The target is the C-terminal region of TonB from Paenimyroides. In Gram-negative bacteria, TonB relays energy from the inner membrane to transporters in the outer membrane.

Target sequence: MKKLILIILCVFCFKAANAQDKVFKNNEVAVIAEPYEGIALFYQTVAKQINVVNPAKLPAEKVDFRVFFVVEKDGSFSDFNVEGISFGYAENVISTLKQMPKWKPAVYNNENVRSQMVFPVTLIDSKAKK

The starting design is an 88-residue minibinder: GPPEFPEVEKDPDADLQIAILRDREKNSLYIALFSKGGKREAVAVLNKDGSVIIYFPDGEEITLSKDKKYNIATIIYIIAKIYEARNQ

Predicted starting complex, target first:
């Protein structure tokens, strides 16, 4: 009896936690999360971090990575993840994001929601093409 | 005409994607922005002589003032501002 009740409570807690953690995709929201200062200034700020690493000094012919992060309901950032080999460049992007002001969160059904952002970066040096 | 840009992996969930190519043969930098669904919204070419031409998918070209020197971050800012203005 008590073991069965404990198992039921654990399952219930797991389901409730999953329901509260939904992360929306940009195609699921009415308003996409965005920086208060505008997307162009964001990209310029990030590009300065990439620009410091001269493309002529790339560690490979191609650097191709994606930074994933969540914009929370309060506009803070969380759940940073990287796909691809970034050679340290993704850490520069993440460090920049952590120093930026909060964003406007995504909106669904007139409520602020958690949303996933994806920021792909591709750098190519044609010296290997010669 | 717009320059060729190498195939870049598209991410349908990204709002914008940035790709930069250094062409050592022409001594040029190519800077591309892609919108949601992998649509190439602009390509800027920073030429050897410091000139910058921005190409758009509708065939429009914008030549930036030659009396200024541009870096990659400034060019990205300009492309992104034009994109914002076109999509408002």
């Amino acid at each position: 009896m008590k073991k069965l009740i404990l198992i039921i409570l654990c399952v219930f807690c797991f389901k409730a936690a999953n329901a509260q953690d939904k992360v929306f995709k940009n195609n699921e929201v009415a308003v996409i999360a965005e920086p208060y200062e505008g997307i162009a200034l964001f990209y310029q700020t990030v590009a300065k971090q990439i620009n410091v690493v001269n493309p002529a000094k790339l560690p490979a012919e191609k650097v191709d990575f994606r930074v994933f992060f969540v914009v929370e309901k309060d506009g803070s950032f969380s759940d940073f993840n990287v796909e691809g080999i970034s050679f340290g460049y993704a850490e520069n992007v993440i460090s920049t994001l952590k120093q930026m002001p909060k964003w406007k969160p995504a909106v669904y059904n007139n409520e602020n929601v958690r949303s996933q952002m994806v920021f792909p970066v591709t750098l190519i040096d044609s010296k290997a093409k010669k | 005409g717009p320059p060729e840009f190498p195939e870049v992996e598209k991410d349908p969930d990204a709002d914008l994607q940035i790709a930069i190519l250094r062409d050592r043969e022409k001594n040029s930098l190519y800077i591309a922005l892609f919108s949601k669904g992998g649509k190439r919204e602009a390509v800027a070419v920073l030429n050897k002589d410091g000139s910058v031409i921005i190409y758009f998918p509708d065939g429009e070209e914008i030549t930036l003032s030659k009396d200024k020197k541009y870096n990659i971050a400034t060019i990205i800012y300009i492309i992104a501002k034009i994109y914002e203005a076109r999509n408002q």

The site has two main parts. The target's strand around Thr122 to Ser126 pairs with the binder's first strand and leads into a lysine-rich tail. The target's helix from Ile39 to Lys48 faces the binder's helix.

All structures and outcomes here are computed, so statements about binding are predictions without affinity measurements behind them. Each candidate makes one substitution in the template, the best design so far, and is compared with it.

## Candidate 1: I76V

The calculation is indifferent to I76V, in the binder's helix. Ile76 rests against the target's Tyr43. Valine, one carbon shorter, keeps that contact and also meets the target's Ala47. Either branched, nonpolar side chain seems adequate beside the aromatic ring, and the template keeps isoleucine.

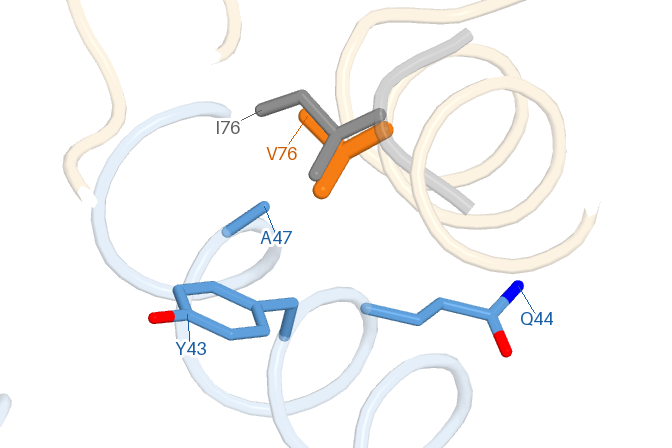
I76V near the target's Tyr43, Gln44 and Ala47, with the old side chain gray, the new one orange and target residues blue. These views use one predicted model apiece and draw its polar contacts as dashes; some don't hold up in repeat predictions, and the text doesn't count them.

## Candidate 2: R24Y

R24Y, in the loop after the binder's first strand, is disfavored by the calculation. Arg24 forms a salt bridge with the target's Asp125 and lies against its Lys127. Tyrosine trades the bridge for a hydrogen bond and adds contact with the target's Ser126. A large, rigid ring may fit poorly among these polar residues, though the contacts do not establish the cause. Arginine stays.

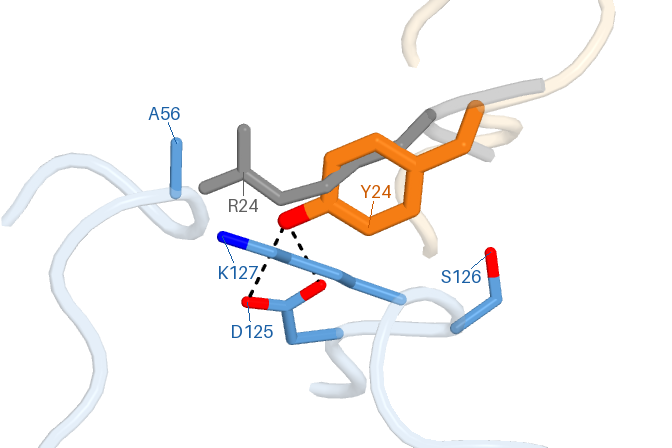
R24Y with the target's Asp125, Ser126 and Lys127.

## Candidate 3: Y77A

The calculation disfavors Y77A, in the binder's helix. Tyr77 spreads across the target's Ala40, Leu41 and Gln44, whereas alanine reaches only Gln44. The binder's Glu84 also loses its hydrogen bond to the backbone of the target's Ala40. Removing the ring probably uncovers nonpolar surface on the target's helix, and the substitution is dropped.

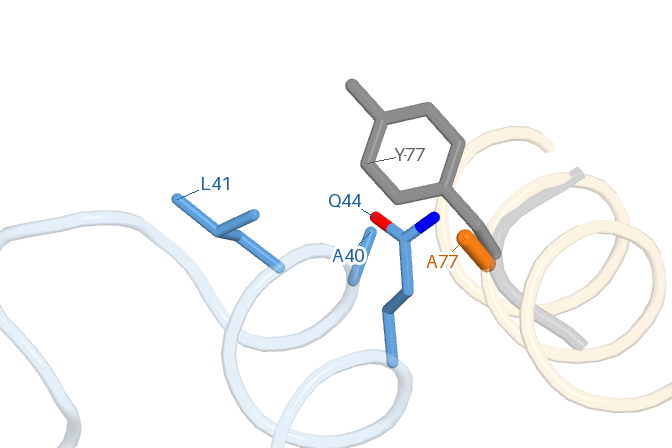
Y77A with the target's Ala40, Leu41 and Gln44.

## Candidate 4: A80L

A80L, one helical turn further along, is favored by the calculation. Ala80 touches only the target's Ala40, while leucine extends to Ile39 and Tyr43 as well. Filling this hydrophobic space plausibly outweighs losses elsewhere, including the contact between the binder's Leu16 and the target's Tyr43, and the hydrogen bond from the binder's Glu84 to the target's Ala40. This candidate becomes the template.

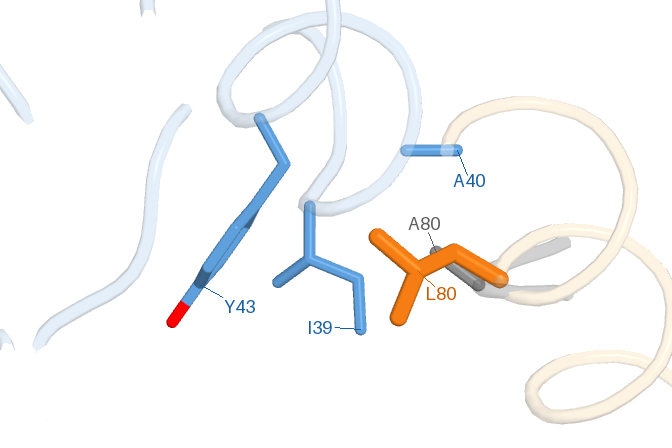
A80L with the target's Ile39, Ala40 and Tyr43.

## Candidate 5: Y83F

With Y83F, also in the binder's helix, the calculation shows no preference. Tyr83 only grazes the target's Ile39, and phenylalanine, which lacks the hydroxyl, has no consistent contact with the target. The position seems too peripheral for that hydroxyl to matter. The template is unchanged.

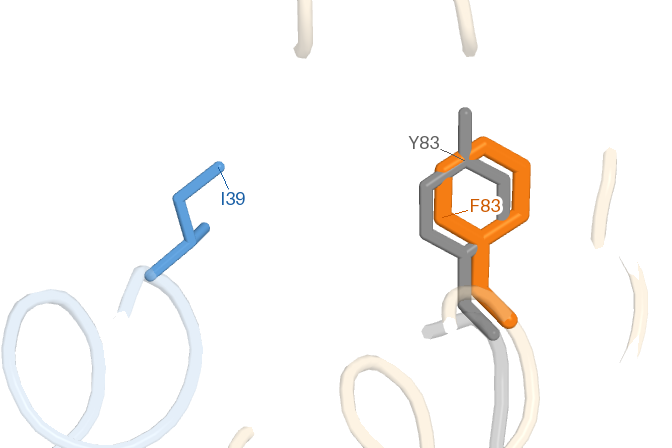
Y83F beside the target's Ile39.

## Candidate 6: E4Q

E4Q, in the binder's N-terminal loop, comes out level with the template. Glutamate and glutamine both just brush the target's Lys129. Opposite charges can attract, but so marginal an encounter apparently leaves little to lose when the acid becomes an amide. Glu4 is retained.

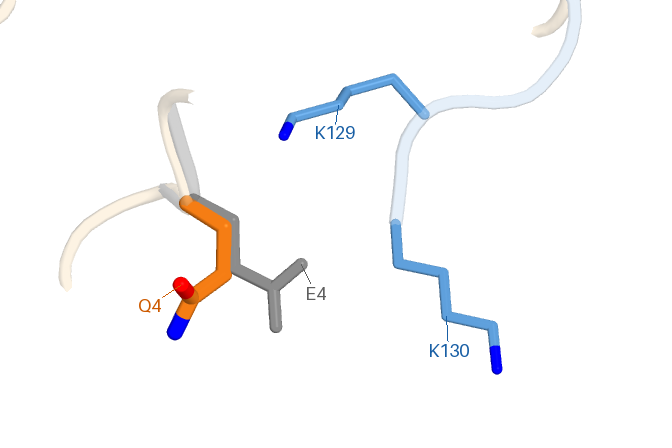
E4Q near the target's Lys129 and Lys130.

## Candidate 7: E84L

The calculation neither favors nor disfavors E84L, late in the binder's helix. Glu84 lies against the target's Ile39 and hydrogen-bonds to its backbone. Leucine keeps the contact but cannot make the bond, and the binder's Leu80 loses touch with Ile39. Any benefit from a greasier side chain may be offset by these losses, so glutamate stays.

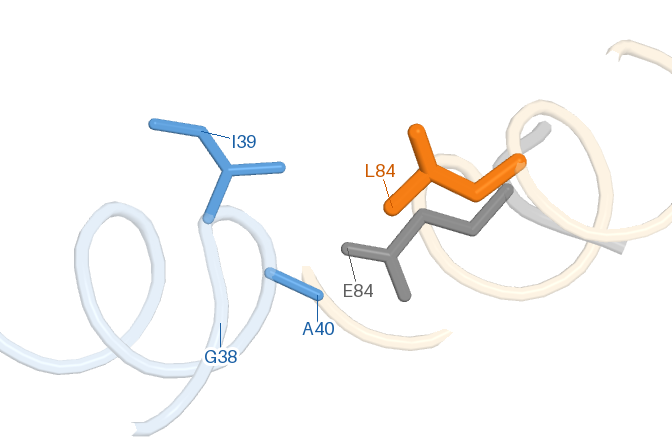
E84L with the target's Gly38, Ile39 and Ala40.

## Candidate 8: I20V

Shortening a side chain in the binder's first strand, I20V leaves the prediction about where it was. Ile20 meets the target's Val52 and Leu123, while its backbone hydrogen-bonds to the target's Thr122 and Ile124. Valine gives up Val52 but preserves the rest. Both residues branch at the beta carbon, a shape that suits strands, which may explain the tolerance. The template keeps Ile20.

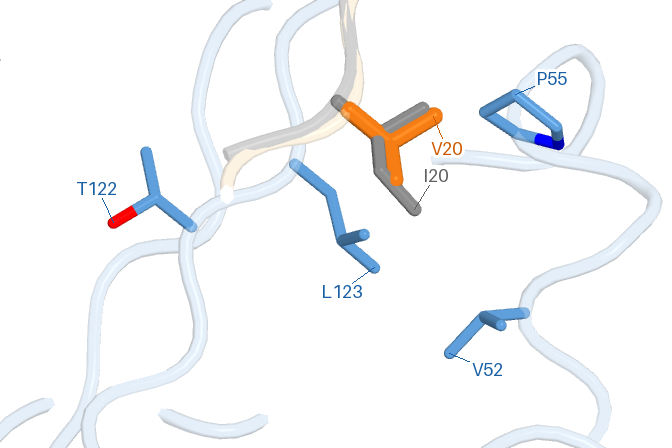
I20V with the target's Val52, Pro55, Thr122 and Leu123.

## Candidate 9: R24H

R24H makes no appreciable difference to the calculation. In this template, the binder's Arg24 has a salt bridge to the target's Asp125 and a backbone hydrogen bond to its Ser126. Histidine loses both, but hydrogen-bonds to Asp125 and touches the target's Lys127. The bridge therefore looks dispensable, and its loss alone is unlikely to explain the tyrosine result. Arginine remains.

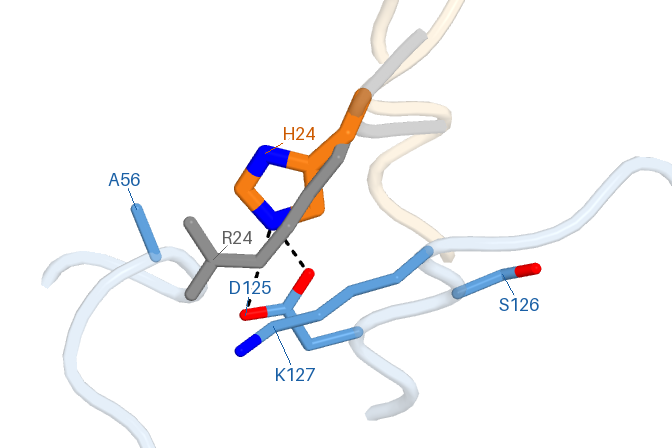
R24H with the target's Asp125, Ser126 and Lys127.

## Candidate 10: Y77F

The calculation treats Y77F as equivalent to the template. On the binder's helix, phenylalanine covers the target's Ala40, Leu41 and Gln44 just as tyrosine does. Read alongside the alanine result, this suggests that the ring does the work and the hydroxyl adds little. Tyr77 is kept.

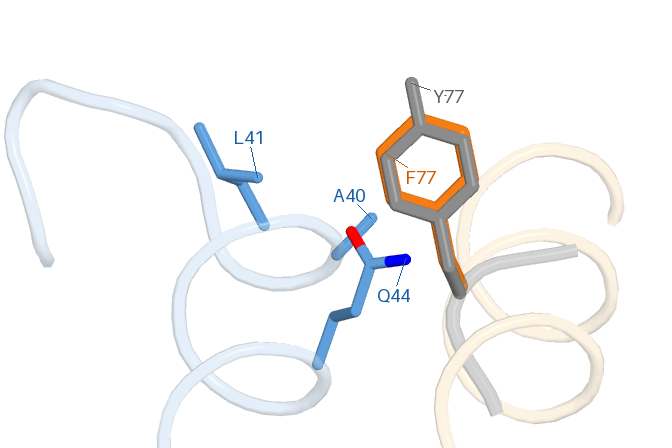
Y77F with the target's Ala40, Leu41 and Gln44.

## Candidate 11: E25K

Reversing a charge with E25K, in the loop after the binder's first strand, has a neutral outcome. Glu25 skims the target's Lys127 and Ala128, and lysine makes no lasting contact. One might expect repulsion from the target's lysine-rich tail, but a flexible side chain at the rim can probably turn toward solvent. The change is not carried forward.

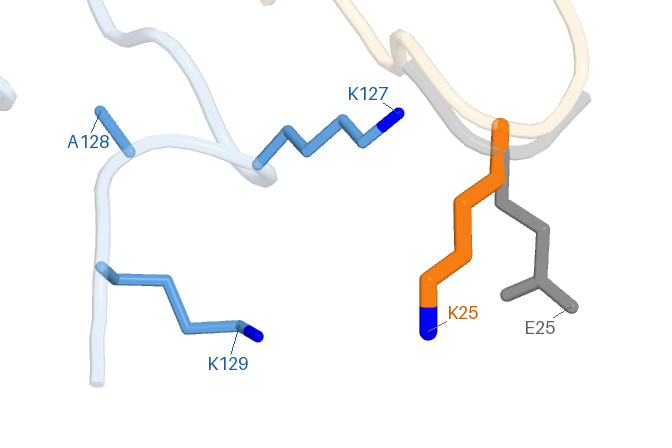
E25K near the target's Lys127, Ala128 and Lys129.

## Candidate 12: D11A

For D11A, in the binder's N-terminal loop, the calculation finds little to choose between candidate and template. Asp11 forms a salt bridge with the target's Arg66. Alanine instead nestles against Arg66 and the target's Pro120. Exposed salt bridges often contribute little because water competes for both charges, and the new packing may cover the loss. Asp11 stays.

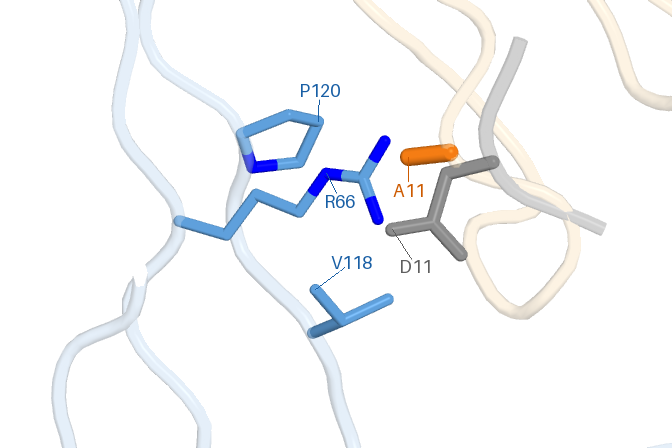
D11A with the target's Arg66, Val118 and Pro120.

## Candidate 13: L21A

L21A, in the binder's first strand, is rated on a par with the template. Leu21 lies across the target's Ile124 and Ser126, and alanine retains only Ile124. Leucine's hydrophobic bulk thus appears to contribute little on this face of the paired strands. With nothing gained, the template stands.

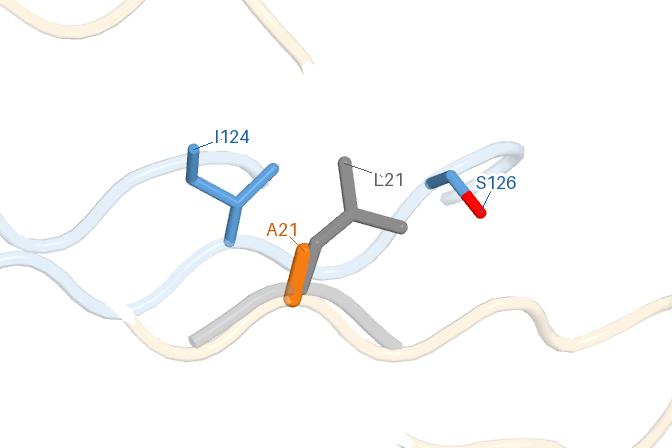
L21A with the target's Ile124 and Ser126.

## Candidate 14: R24Q

The calculation leans neither way on R24Q. Like histidine at this binder loop position, glutamine replaces the salt bridge to the target's Asp125 with a hydrogen bond, touches its Lys127 and loses the backbone bond to its Ser126. Tyrosine also hydrogen-bonds to Asp125, so its poorer showing may reflect bulk, although it was tested on an earlier template. Arg24 is retained.

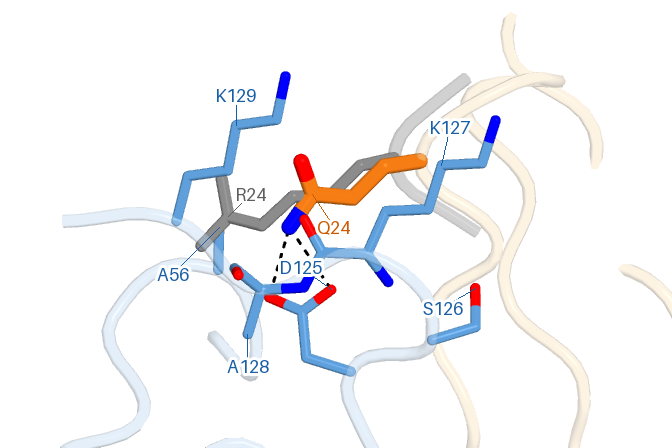
R24Q with the target's Ala56 and Asp125 through Lys129.

## Candidate 15: L21E

The calculation favors L21E, in the binder's first strand. Glutamate preserves leucine's contacts with the target's Ile124 and Ser126, then adds a hydrogen bond to Ser126 and a salt bridge to the target's Lys129. The binder's N-terminal loop also engages further, with backbone hydrogen bonds linking its Glu4 and Glu7 to the target's Lys129 and Lys62, respectively, and its Val8 meeting the target's Thr122.

Since alanine is neutral here, the gain probably comes from adding the carboxylate rather than removing leucine. This is the new template, carrying both A80L and L21E.

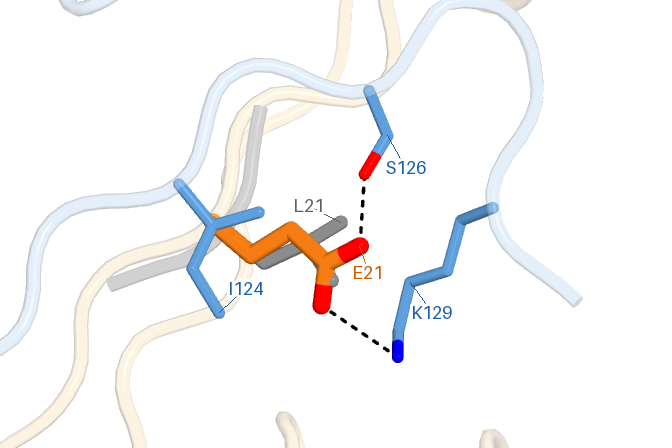
L21E with the target's Ile124, Ser126 and Lys129.

## Candidate 16: L16K

L16K, just before the binder's first strand, earns no preference from the calculation. Leu16 leans on the target's Tyr43, whereas lysine lies against its Ile39. The binder's Asp15 meanwhile swaps a hydrogen bond to the target's Asn26 for contact with its Ile32. The loop seems able to exchange comparable contacts, with lysine's hydrocarbon stem providing nonpolar surface. Leucine stays.

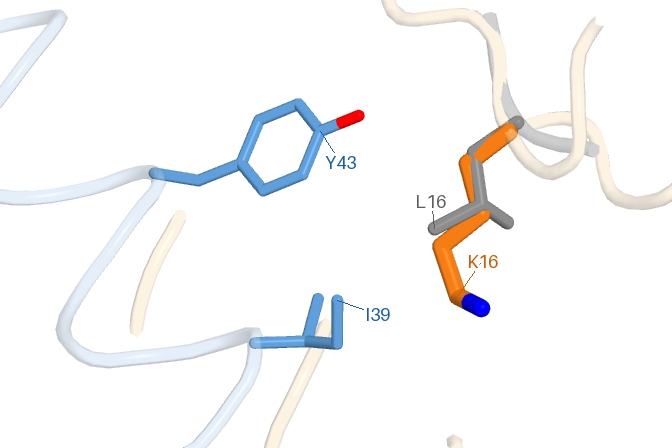
L16K with the target's Ile39 and Tyr43.

## Candidate 17: L16R

Putting arginine at the same binder position, L16R, also leaves the calculation unmoved. Arginine keeps leucine's contact with the target's Tyr43. The binder's Ile18 loses Tyr43 but gains the target's Phe119 and a backbone hydrogen bond to its Pro120, while other contacts come and go. Position 16 appears to accept long side chains, charged or not. The template is kept.

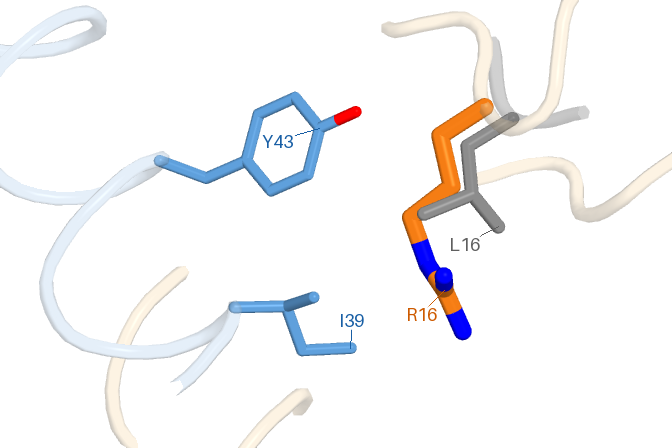
L16R with the target's Ile39 and Tyr43.

## Candidate 18: I20H

I20H, in the binder's first strand, is disfavored by the calculation. Histidine keeps the backbone pairing and the contact with the target's Leu123, but meets the target's Val53 in place of Val52. The binder's Glu7, Val8 and Ala14 also lose contacts. Valine gives up Val52 without penalty, so the likelier problem is a polar ring in hydrophobic surroundings. Ile20 stays.

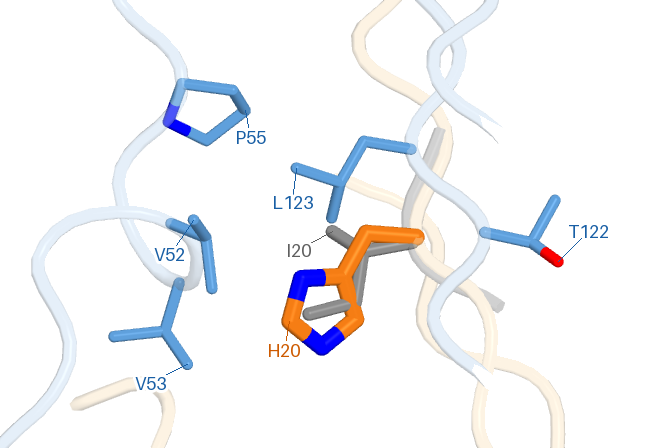
I20H with the target's Val52, Val53, Pro55, Thr122 and Leu123.

## The resulting design

The best design is candidate 15, which combines A80L and L21E. The calculation favors it over the starting design by a wide margin and models its interface with confidence.

Final sequence: GPPEFPEVEKDPDADLQIAIERDREKNSLYIALFSKGGKREAVAVLNKDGSVIIYFPDGEEITLSKDKKYNIATIIYIILKIYEARNQ

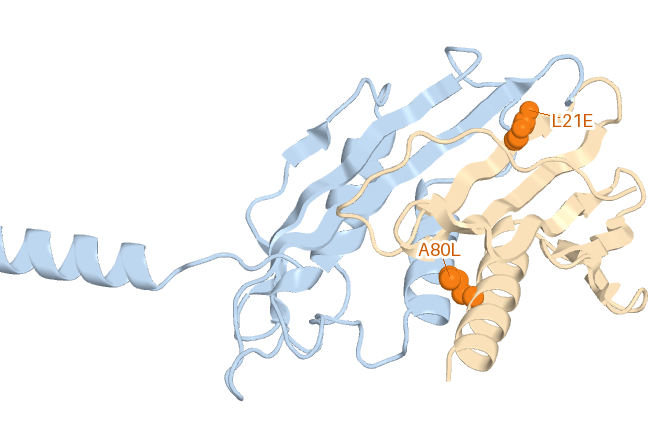
The final complex, with the target pale blue, the binder pale orange and the side chains that differ from the start as orange spheres.

Against the target's helix, the predictions favor broad nonpolar coverage. That means an aromatic ring at binder position 77, over the target's Ala40, Leu41 and Gln44, and leucine at 80, reaching the target's Ile39 and Tyr43. Isoleucine or valine serves at binder position 76.

Along the target's strand, the modelled interface rests on backbone pairing from binder positions 20 and 22. The predictions favor a branched hydrophobic side chain at 20, beside the target's Leu123, and glutamate at 21, where it reaches the target's Ser126 and Lys129. At binder position 24, arginine, histidine and glutamine all serve as partners for the target's Asp125. Binder positions 4, 11, 16, 25, 83 and 84 tolerate the changes tried, without predicted gain.

The choices to avoid, as far as the predictions go, are alanine at binder positions 77 and 80, histidine at 20 and tyrosine at 24.